Scientist: The target is a HigA2-like helix-turn-helix domain-containing protein from a hydrothermal vent metagenome: MSESYNNVWDALEDDPSKRGNLKIRSELLVSISEEIKNTGETQSHIAEVLGIKQPRVSALVKGKISMFSVDYLLDVAYKLGLHVSMQINDEQAANG

The starting antibody Fv, numbered sequentially along each chain: VH: EVQLQQPGPVLVKPGASVRMSCKASGYDLDFLATNWVKQSHGKSLEWIGIITPYGGLTKYNQKFKGKATLTVDTSSSTAYMELNSLTSEDSAVYYCTRQHPIFSVPFYKNYWGQGTSVTVSS VL: DVVLTQTPLSLPVNIGDQASISCKSTKSLLNSEGNTLLDWYLQKPGQSPQLLIYLVSNRASGVPDRFSGSGSGTDFTLKISRVEAEDLGVYYCFQLAYEFTFGSGTKLEIK

Computed backbone of the complex, before any changes:
Amino acid sequence: MSESYNNVWDALEDDPSKRGNLKIRSELLVSISEEIKNTGETQSHIAEVLGIKQPRVSALVKGKISMFSVDYLLDVAYKLGLHVSMQINDEQAANG
Amino acid sequence: EVQLQQPGPVLVKPGASVRMSCKASGYDLDFLATNWVKQSHGKSLEWIGIITPYGGLTKYNQKFKGKATLTVDTSSSTAYMELNSLTSEDSAVYYCTRQHPIFSVPFYKNYWGQGTSVTVSS
Amino acid sequence: DVVLTQTPLSLPVNIGDQASISCKSTKSLLNSEGNTLLDWYLQKPGQSPQLLIYLVSNRASGVPDRFSGSGSGTDFTLKISRVEAEDLGVYYCFQLAYEFTFGSGTKLEIK
Repeated sequence: MSESYNNVWDALEDDPSKRGNLKIRSELLVSISEEIKNTGETQSHIAEVLGIKQPRVSALVKGKISMFSVDYLLDVAYKLGLHVSMQINDEQAANG
Repeated sequence: EVQLQQPGPVLVKPGASVRMSCKASGYDLDFLATNWVKQSHGKSLEWIGIITPYGGLTKYNQKFKGKATLTVDTSSSTAYMELNSLTSEDSAVYYCTRQHPIFSVPFYKNYWGQGTSVTVSS
Repeated sequence: DVVLTQTPLSLPVNIGDQASISCKSTKSLLNSEGNTLLDWYLQKPGQSPQLLIYLVSNRASGVPDRFSGSGSGTDFTLKISRVEAEDLGVYYCFQLAYEFTFGSGTKLEIK
């Protein structure tokens, strides 16, 4: 019996560890993009807050997933005042 | 406002191939995957497959493996579908639509192209 | 593969009537994260499909509150509390829990 999809990456990516990483990056990008939109600030101002150039803020908002690591996105999330918590199951960790 | 632009109707001969585009305007859609959907006249919708700009990864409905080939050009925000070895059974309207990778995110589920009508002359 | 069966295939109604459309899946559409991955689309004559309901019961932006979705597991229902002329067309359910598939379609038409 095949398992159901939890996200698009389950359909597209055969490597389980890559699926997990892409899922996490996708979720972080959603939250970061929403937070940036909710501030109502210009991308130039967000760039100052994050200590990066404006084109990288644009890439975050557009969700250019290939440009960002989990480490980078976590740093961005905390600088924006987001709280990130993690749950790791023994079975997910053994499989991941 | 985001719009997906698809070419107008095409008439092709049996045995030929056709390549159709799905170009996004109004937003940069590098993150969103593209679904392709077939609708024969008077019939229901059939999912053909999906492609992501990330690495060009694809997944096909088993029925369309070997028939459809999906590609994407990230620099132009354009997804493409090529149908080969056309027969009269391939005559249909073909839609593209965007798919957010995270299923709980609703706002990109409402972007559909207007469809490309393909007629395979017998 | 998952098959989505819609009933009825054709639903003749009068303006102002309540309408109810069923979608049944051969497999549960509940995923391991607790989401039930079933959407509803409306295709009006001569138009591309448009999203009405996502994840069973959530109305898409701009969709009137006369549309409601319900169900769980394998059995789903779309209801229109008071049909208007602009609601005419073909309704499709769509699942994302497995290889994506559309339901057979239900045509809502005036008696």

Colleague: All structures and binding outcomes here are computer predictions, not measurements.

Scientist: VL N31 hydrogen-bonds to target Y5 and N6, VL E33 pairs with target K23, VL E99 grazes Y5, and VL F100 packs against it. Before I order VL N31Y+E33Q+E99W+F100W, does it hurt binding?

Colleague: Yes, predicted binding suffers badly, and no reliable pose emerges. Three larger rings may crowd the target's N-terminal loop.

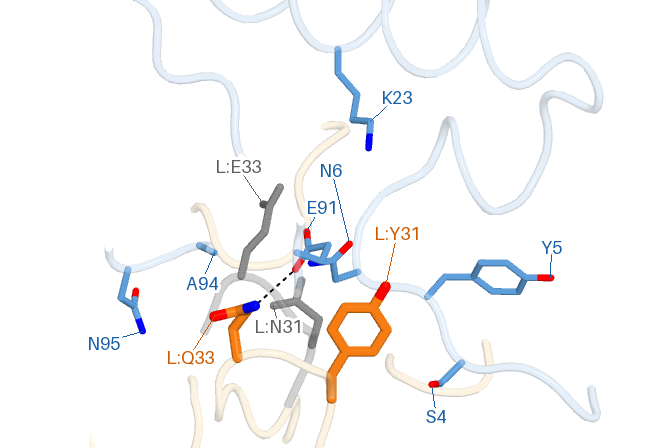
VL N31Y+E33Q near target Y5, N6 and K23, with old side chains gray, new ones orange and target residues blue. Each close-up shows one of several predicted models, with close polar atoms joined by dashes; the discussion ignores those that don't recur across predictions.

Scientist: VH D28 pairs with target K64, VH T52 touches target W9 and L12, VH N110 has no steady contact, and VL E99 grazes target Y5. Does VH D28E+T52S+N110V with VL E99P strengthen or weaken binding?

Colleague: It's predicted to weaken it. The salt bridge and L12 contact go. VL N31 and S32 each lose a hydrogen bond too, perhaps because proline shifts the VL loops.

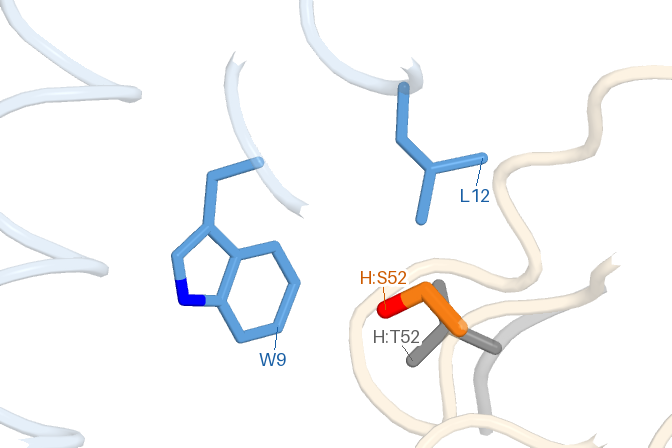
VH T52S beside target W9 and L12.

Scientist: VH I50 and L57 meet target L12, VH F107 has no steady partner, and VL E33 pairs with target K23. Would VH I50L+L57I+F107Y with VL E33D lose grip?

Colleague: Yes, its predicted grip loosens sharply, leaving the pose uncertain. Altered branching might fit L12 poorly, and aspartate might fall short of K23.

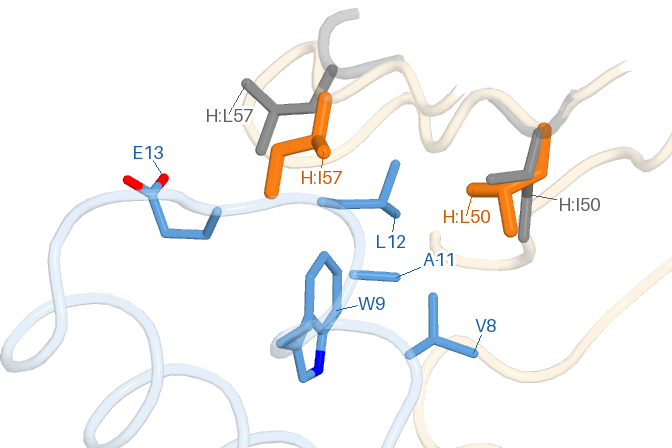
VH L57I+I50L near target L12, overlaid on the parent's pose.

Scientist: VH I102 rests on target S26 and E27, while VL N31 and F100 hold target Y5. With VH I102F and VL N31S+F100L, is the complex more or less stable?

Colleague: Less stable, in the model. VH F102 adds target N7, but both mutated VL residues release Y5, which probably costs more.

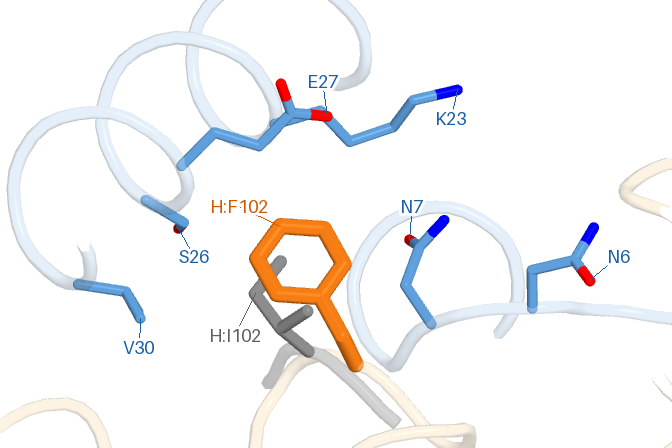
VH I102F among target N7, S26 and E27.

Scientist: Explain what VH D28T+T52S+I102L does. The old residues contact target K64, W9 and L12, and S26 and E27, respectively.

Colleague: It enhances predicted binding and becomes the parent sequence. VH T28 gives up the salt bridge, S52 only brushes its partners, and L102 keeps both. These contacts don't explain the gain.

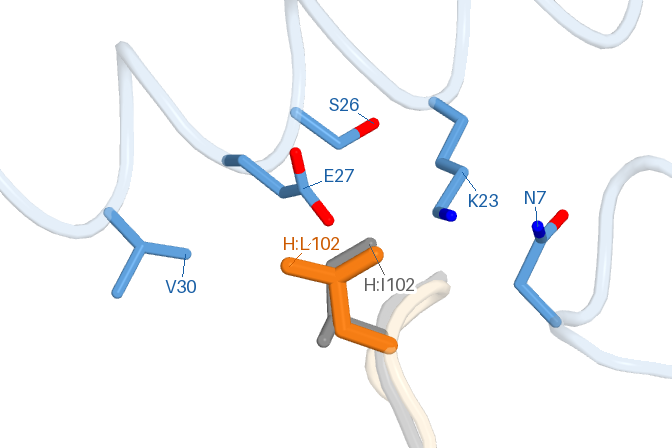
VH I102L beside target S26 and E27.

Scientist: VH Q99 touches target V8, VH L102 covers target S26 and E27, and VH V105 now lacks steady contact. Should VH Q99F+L102T+V105P be avoided?

Colleague: Yes, predicted binding drops. VH F99 leaves V8, and T102 hydrogen-bonds to E27 but leaves S26. One polar bond may not repay the lost packing.

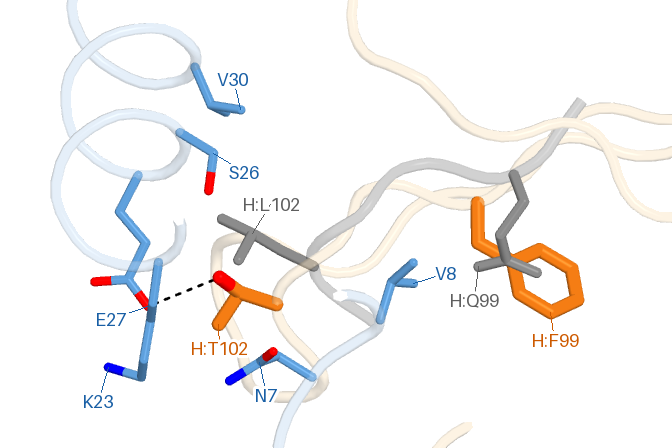
VH L102T+Q99F near target V8, S26 and E27.

Scientist: VH L57 sits on target L12. VL L37 brushes target Y5, and VL F100 packs there. Does VH L57Y with VL L37M+F100L hurt binding?

Colleague: Yes, severely by prediction, with no trustworthy pose. This second setback involving VL F100L suggests Y5 favors an aromatic neighbor, though VH Y57 could also crowd L12.

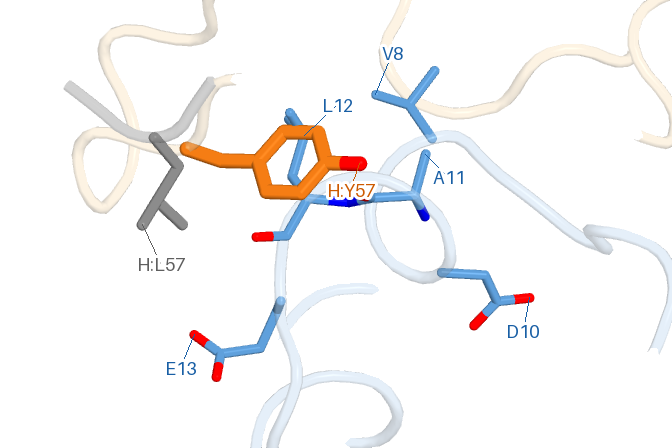
VH L57Y near target L12, overlaid on the parent's pose.

Scientist: VH S52 skims target W9 and L12, VH L102 meets target S26 and E27, and VL L37 skims target Y5. Is VH S52G+L102S with VL L37F stronger or weaker?

Colleague: Predicted to be weaker. VL F37 reaches target N6, but VH S102 loses contact and VH Y54 leaves target W9 and L22. Glycine may loosen CDR-H2.

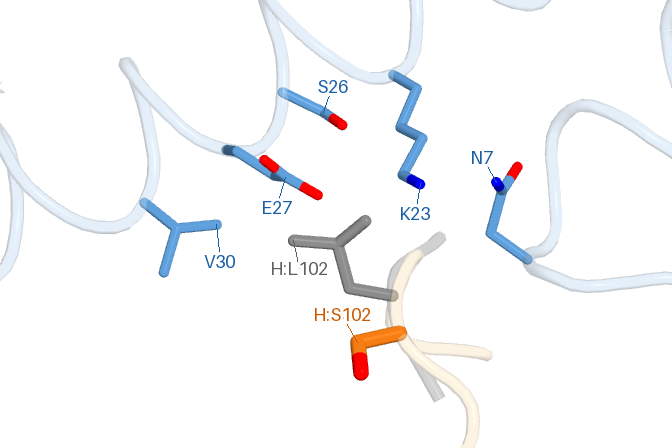
VH L102S near target S26 and E27.

Scientist: VH F31 contacts target L29, G63 and I65. VH S52 and L57 adjoin target L12, and VL E99 grazes target Y5. Would VH F31L+S52Y+L57P with VL E99L lose grip?

Colleague: Yes, a great deal in the model. VH L31 makes only glancing contacts. VH Y52 settles against target W9 and I65, possibly displacing VH Y54, which loses target W9 and L22.

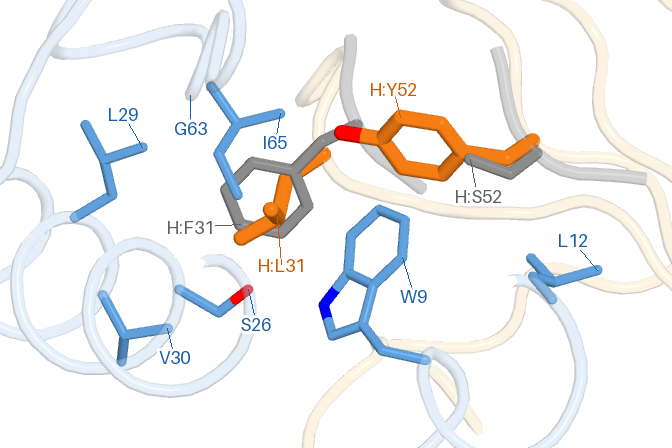
VH F31L+S52Y near target W9, G63 and I65.

Scientist: VH S52 brushes target W9 and L12. In VL, S32 hydrogen-bonds to target N6, E33 pairs with target K23, and E99 grazes target Y5. How stable is the complex with VH S52G and VL S32R+E33Q+E99D?

Colleague: Far less stable, as modelled. VL R32 gains salt bridges to target E3 and D10, and VL D99 bonds to Y5. Those apparently can't offset losing the K23 bridge, side-chain bonds to N6 and, again, VH Y54's hold on target W9 and L22.

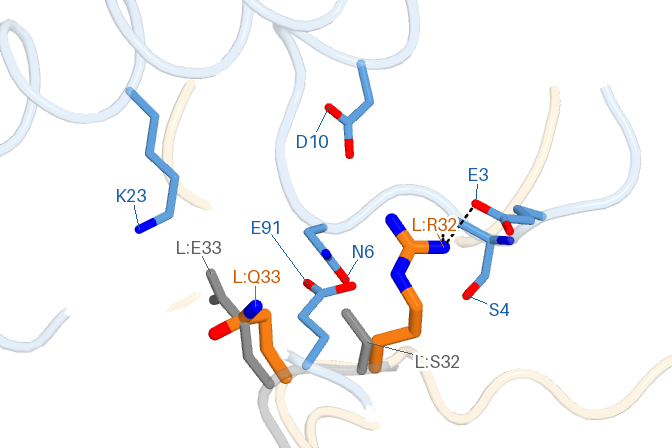
VL S32R+E33Q near target E3, N6, D10 and K23.

Scientist: VH F103 spans target Y5 through V8, and VH Y108 grazes target K37. VL N31 bonds to target Y5 and N6, and VL L96 brushes Y5. What does VH F103D+Y108N with VL N31I+L96Y do?

Colleague: It greatly impairs predicted binding, and no convincing pose remains. Likely aspartate can't replace the ring's broad packing, and isoleucine has no side-chain hydrogen bonds to offer.

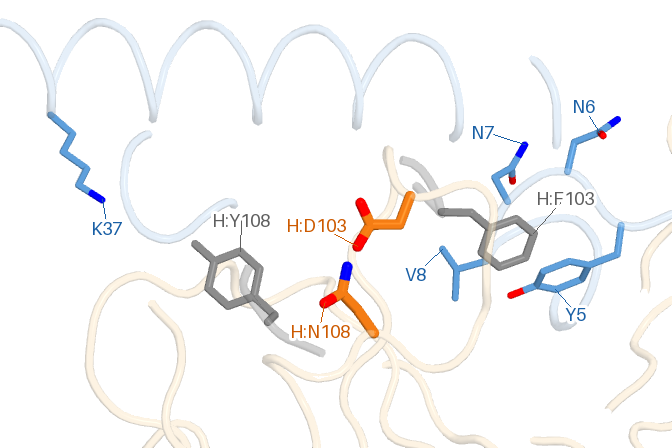
VH F103D+Y108N with target Y5 through V8 and K37.

Scientist: VH Y27 packs and hydrogen-bonds with target V61, VH S52 skims target W9 and L12, and VH L102 covers target S26 and E27. Should VH Y27G+S52N+L102M be avoided?

Colleague: Yes, predicted binding plunges. VH N52 packs more closely, but M102 keeps only E27 and G27 loses V61. Removing the tyrosine may also unsettle CDR-H1.

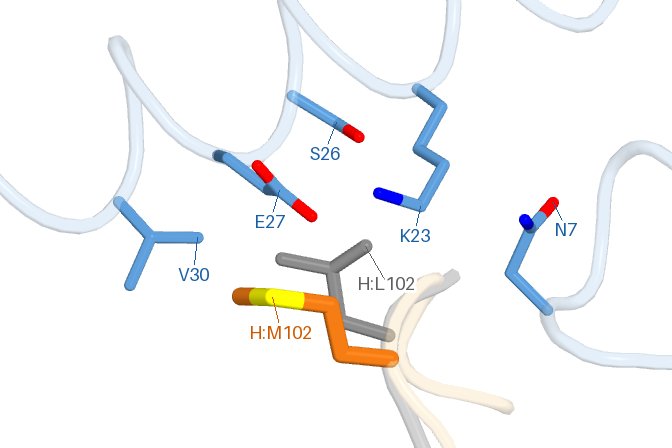
VH L102M near target S26 and E27.

Scientist: VH L29 touches target K62, and VH Y54 contacts target W9, L22, I65 and S66. VL L30 grazes target S4, and VL S32 bonds to target N6. Before I order VH L29K+Y54V with VL L30V+S32K, does binding suffer?

Colleague: Yes, it's predicted to. VH K29 bonds to target S33 and V61, and VL K32 trades a side-chain bond to N6 for pairing with target E3. VH V54 misses L22 and S66, probably being too small for that patch.

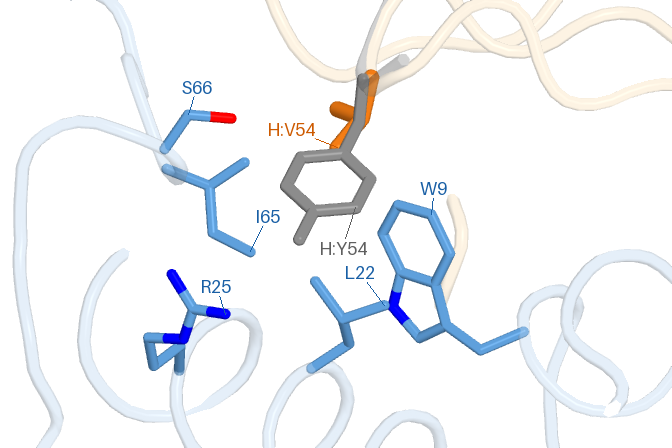
VH Y54V near target W9, L22, I65 and S66.

Scientist: VH D30 pairs with target K64 and bonds to target K62's backbone. VH S52 skims target W9 and L12, and VL L30 skims target S4. Does VH D30T+S52Q with VL L30F strengthen or weaken binding?

Colleague: It's predicted to weaken it greatly. VH Q52 packs closer and VL F30 adds nothing. VH T30 still bonds to K62 but lacks a charge for K64, a plausible cause.

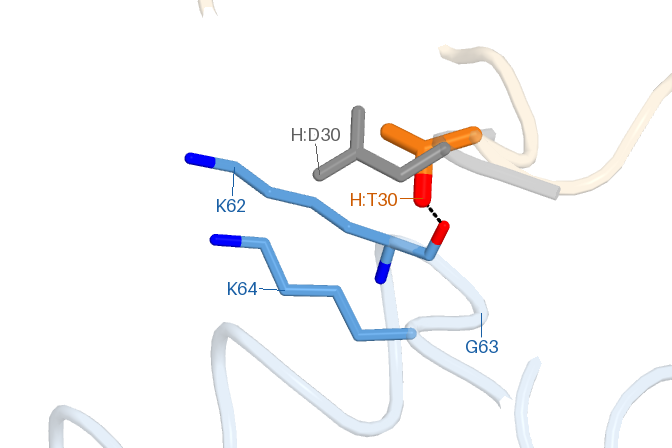
VH D30T beside target K62 and K64.

Scientist: VH Y27 and L29 contact target V61 and K62. VH P101 bonds to target V8's backbone and touches target W9, while VL L96 grazes target Y5. Would VH Y27A+L29F+P101R with VL L96R lose grip?

Colleague: Yes, drastically by prediction, with no dependable pose. Two long, charged arginines probably suit these nonpolar contacts poorly.

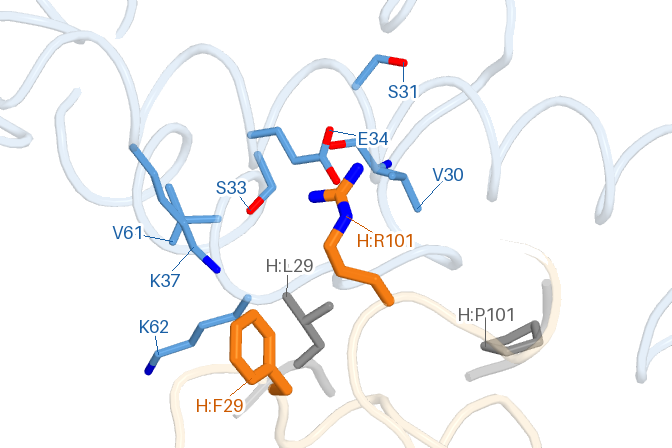
VH P101R+L29F with target V30, V61 and K62, overlaid on the parent's pose.

Scientist: VH F31 meets target L29, G63 and I65, VH P101 meets target V8 and W9, and VH A33 and V105 lack steady contacts. Does VH F31L+A33V+P101V+V105P make the complex more or less stable?

Colleague: More stable in the model, so this is the new parent sequence. Both new valines pack against V8, and VH V101 retains the backbone bond. VH L31 exchanges target L29 for S26, and VH F107 reaches target V30. Enclosing V8 plausibly helps, though no mutation is isolated. VH F31L and V105P each appeared in weaker mutants, so context seems to matter.

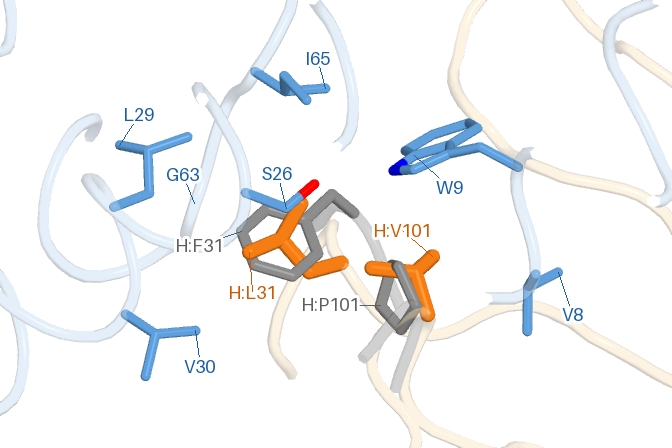
VH F31L+P101V near target V8, W9, S26 and I65.

Scientist: VH L57 touches target L12, and VH L102 touches target S26 and E27. VL S32 bonds to target N6, and VL Y98 rests on target E3 and S4. Explain what VH L57I+L102E with VL S32Y+Y98F does.

Colleague: It sharply impairs predicted binding. VH I57 and VL F98 keep their contacts, but VL Y32 loses the N6 bonds. VH E102 bonds to S26 yet leaves E27, perhaps through charge repulsion.

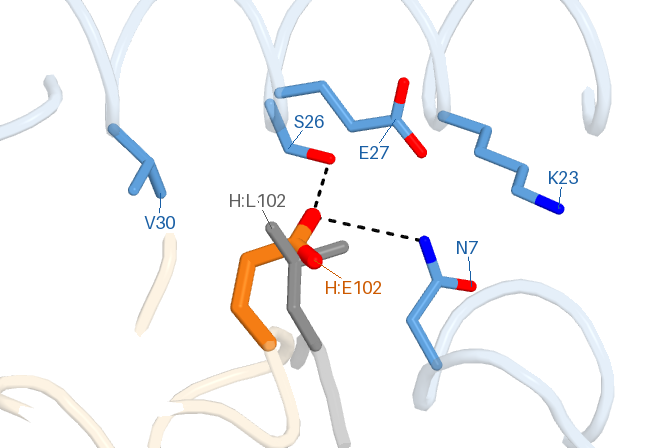
VH L102E near target S26, E27 and V30.

Scientist: VH L29 lies against target K62, VH G55 has no steady contact, and VH F107 touches target V30. Should VH L29S+G55K+F107L be avoided?

Colleague: No, it boosts predicted binding and is carried forward. VH S29 hydrogen-bonds to K62's backbone, L107 keeps V30, and K55 finds no steady partner. The new bond may contribute, but the three share the credit.

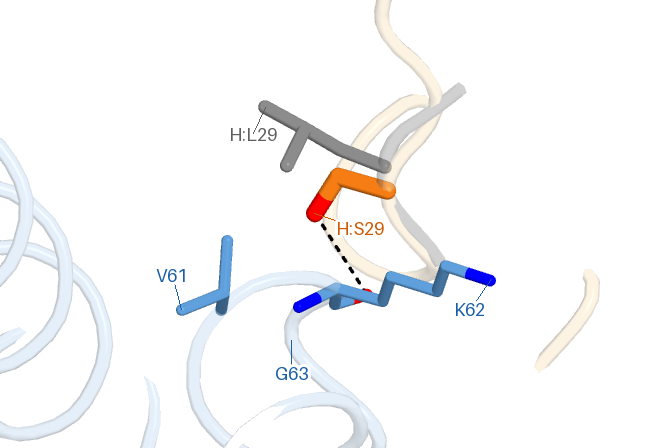
VH L29S beside target K62.

Scientist: Which design comes out best overall?

Colleague: That last mutant, predicted to bind far better than the start, with a confidently modelled interface. It carries VH D28T+L29S+F31L+A33V+T52S+G55K+P101V+I102L+V105P+F107L and an unchanged VL: VH: EVQLQQPGPVLVKPGASVRMSCKASGYTSDLLVTNWVKQSHGKSLEWIGIISPYKGLTKYNQKFKGKATLTVDTSSSTAYMELNSLTSEDSAVYYCTRQHVLFSPPLYKNYWGQGTSVTVSS VL: DVVLTQTPLSLPVNIGDQASISCKSTKSLLNSEGNTLLDWYLQKPGQSPQLLIYLVSNRASGVPDRFSGSGSGTDFTLKISRVEAEDLGVYYCFQLAYEFTFGSGTKLEIK

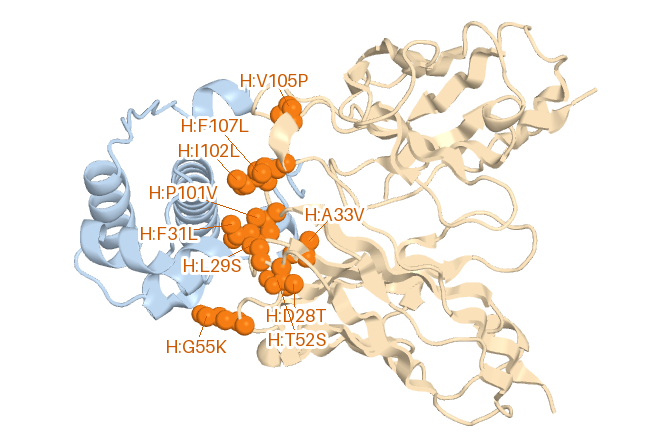
The final complex, with the target pale blue, the binder pale orange and side chains that differ from the start as orange spheres.

Scientist: What does this target want from a binder?

Colleague: The predictions favor nonpolar packing on its helices: valines at VH 33 and 101 against target V8, VH Y54 over target W9, L22 and I65, and leucines at VH 31, 57, 102 and 107 against target I65, L12, S26 and V30, respectively.

Around the target's N-terminal loop, they favor the rings of VH F103, VL Y98 and VL F100, with hydrogen bonds from VL N31, S32 and the A97 backbone. VH S29 bonds to target K62, while acidic VH D30 and VL E33 complement target K64 and K23.

They disfavor glycine or residues larger than threonine at VH 52, polar or charged replacements at VH 101 to 103, and trading established contacts for new salt bridges. Since the mutations came in groups, each single-position preference remains an inference.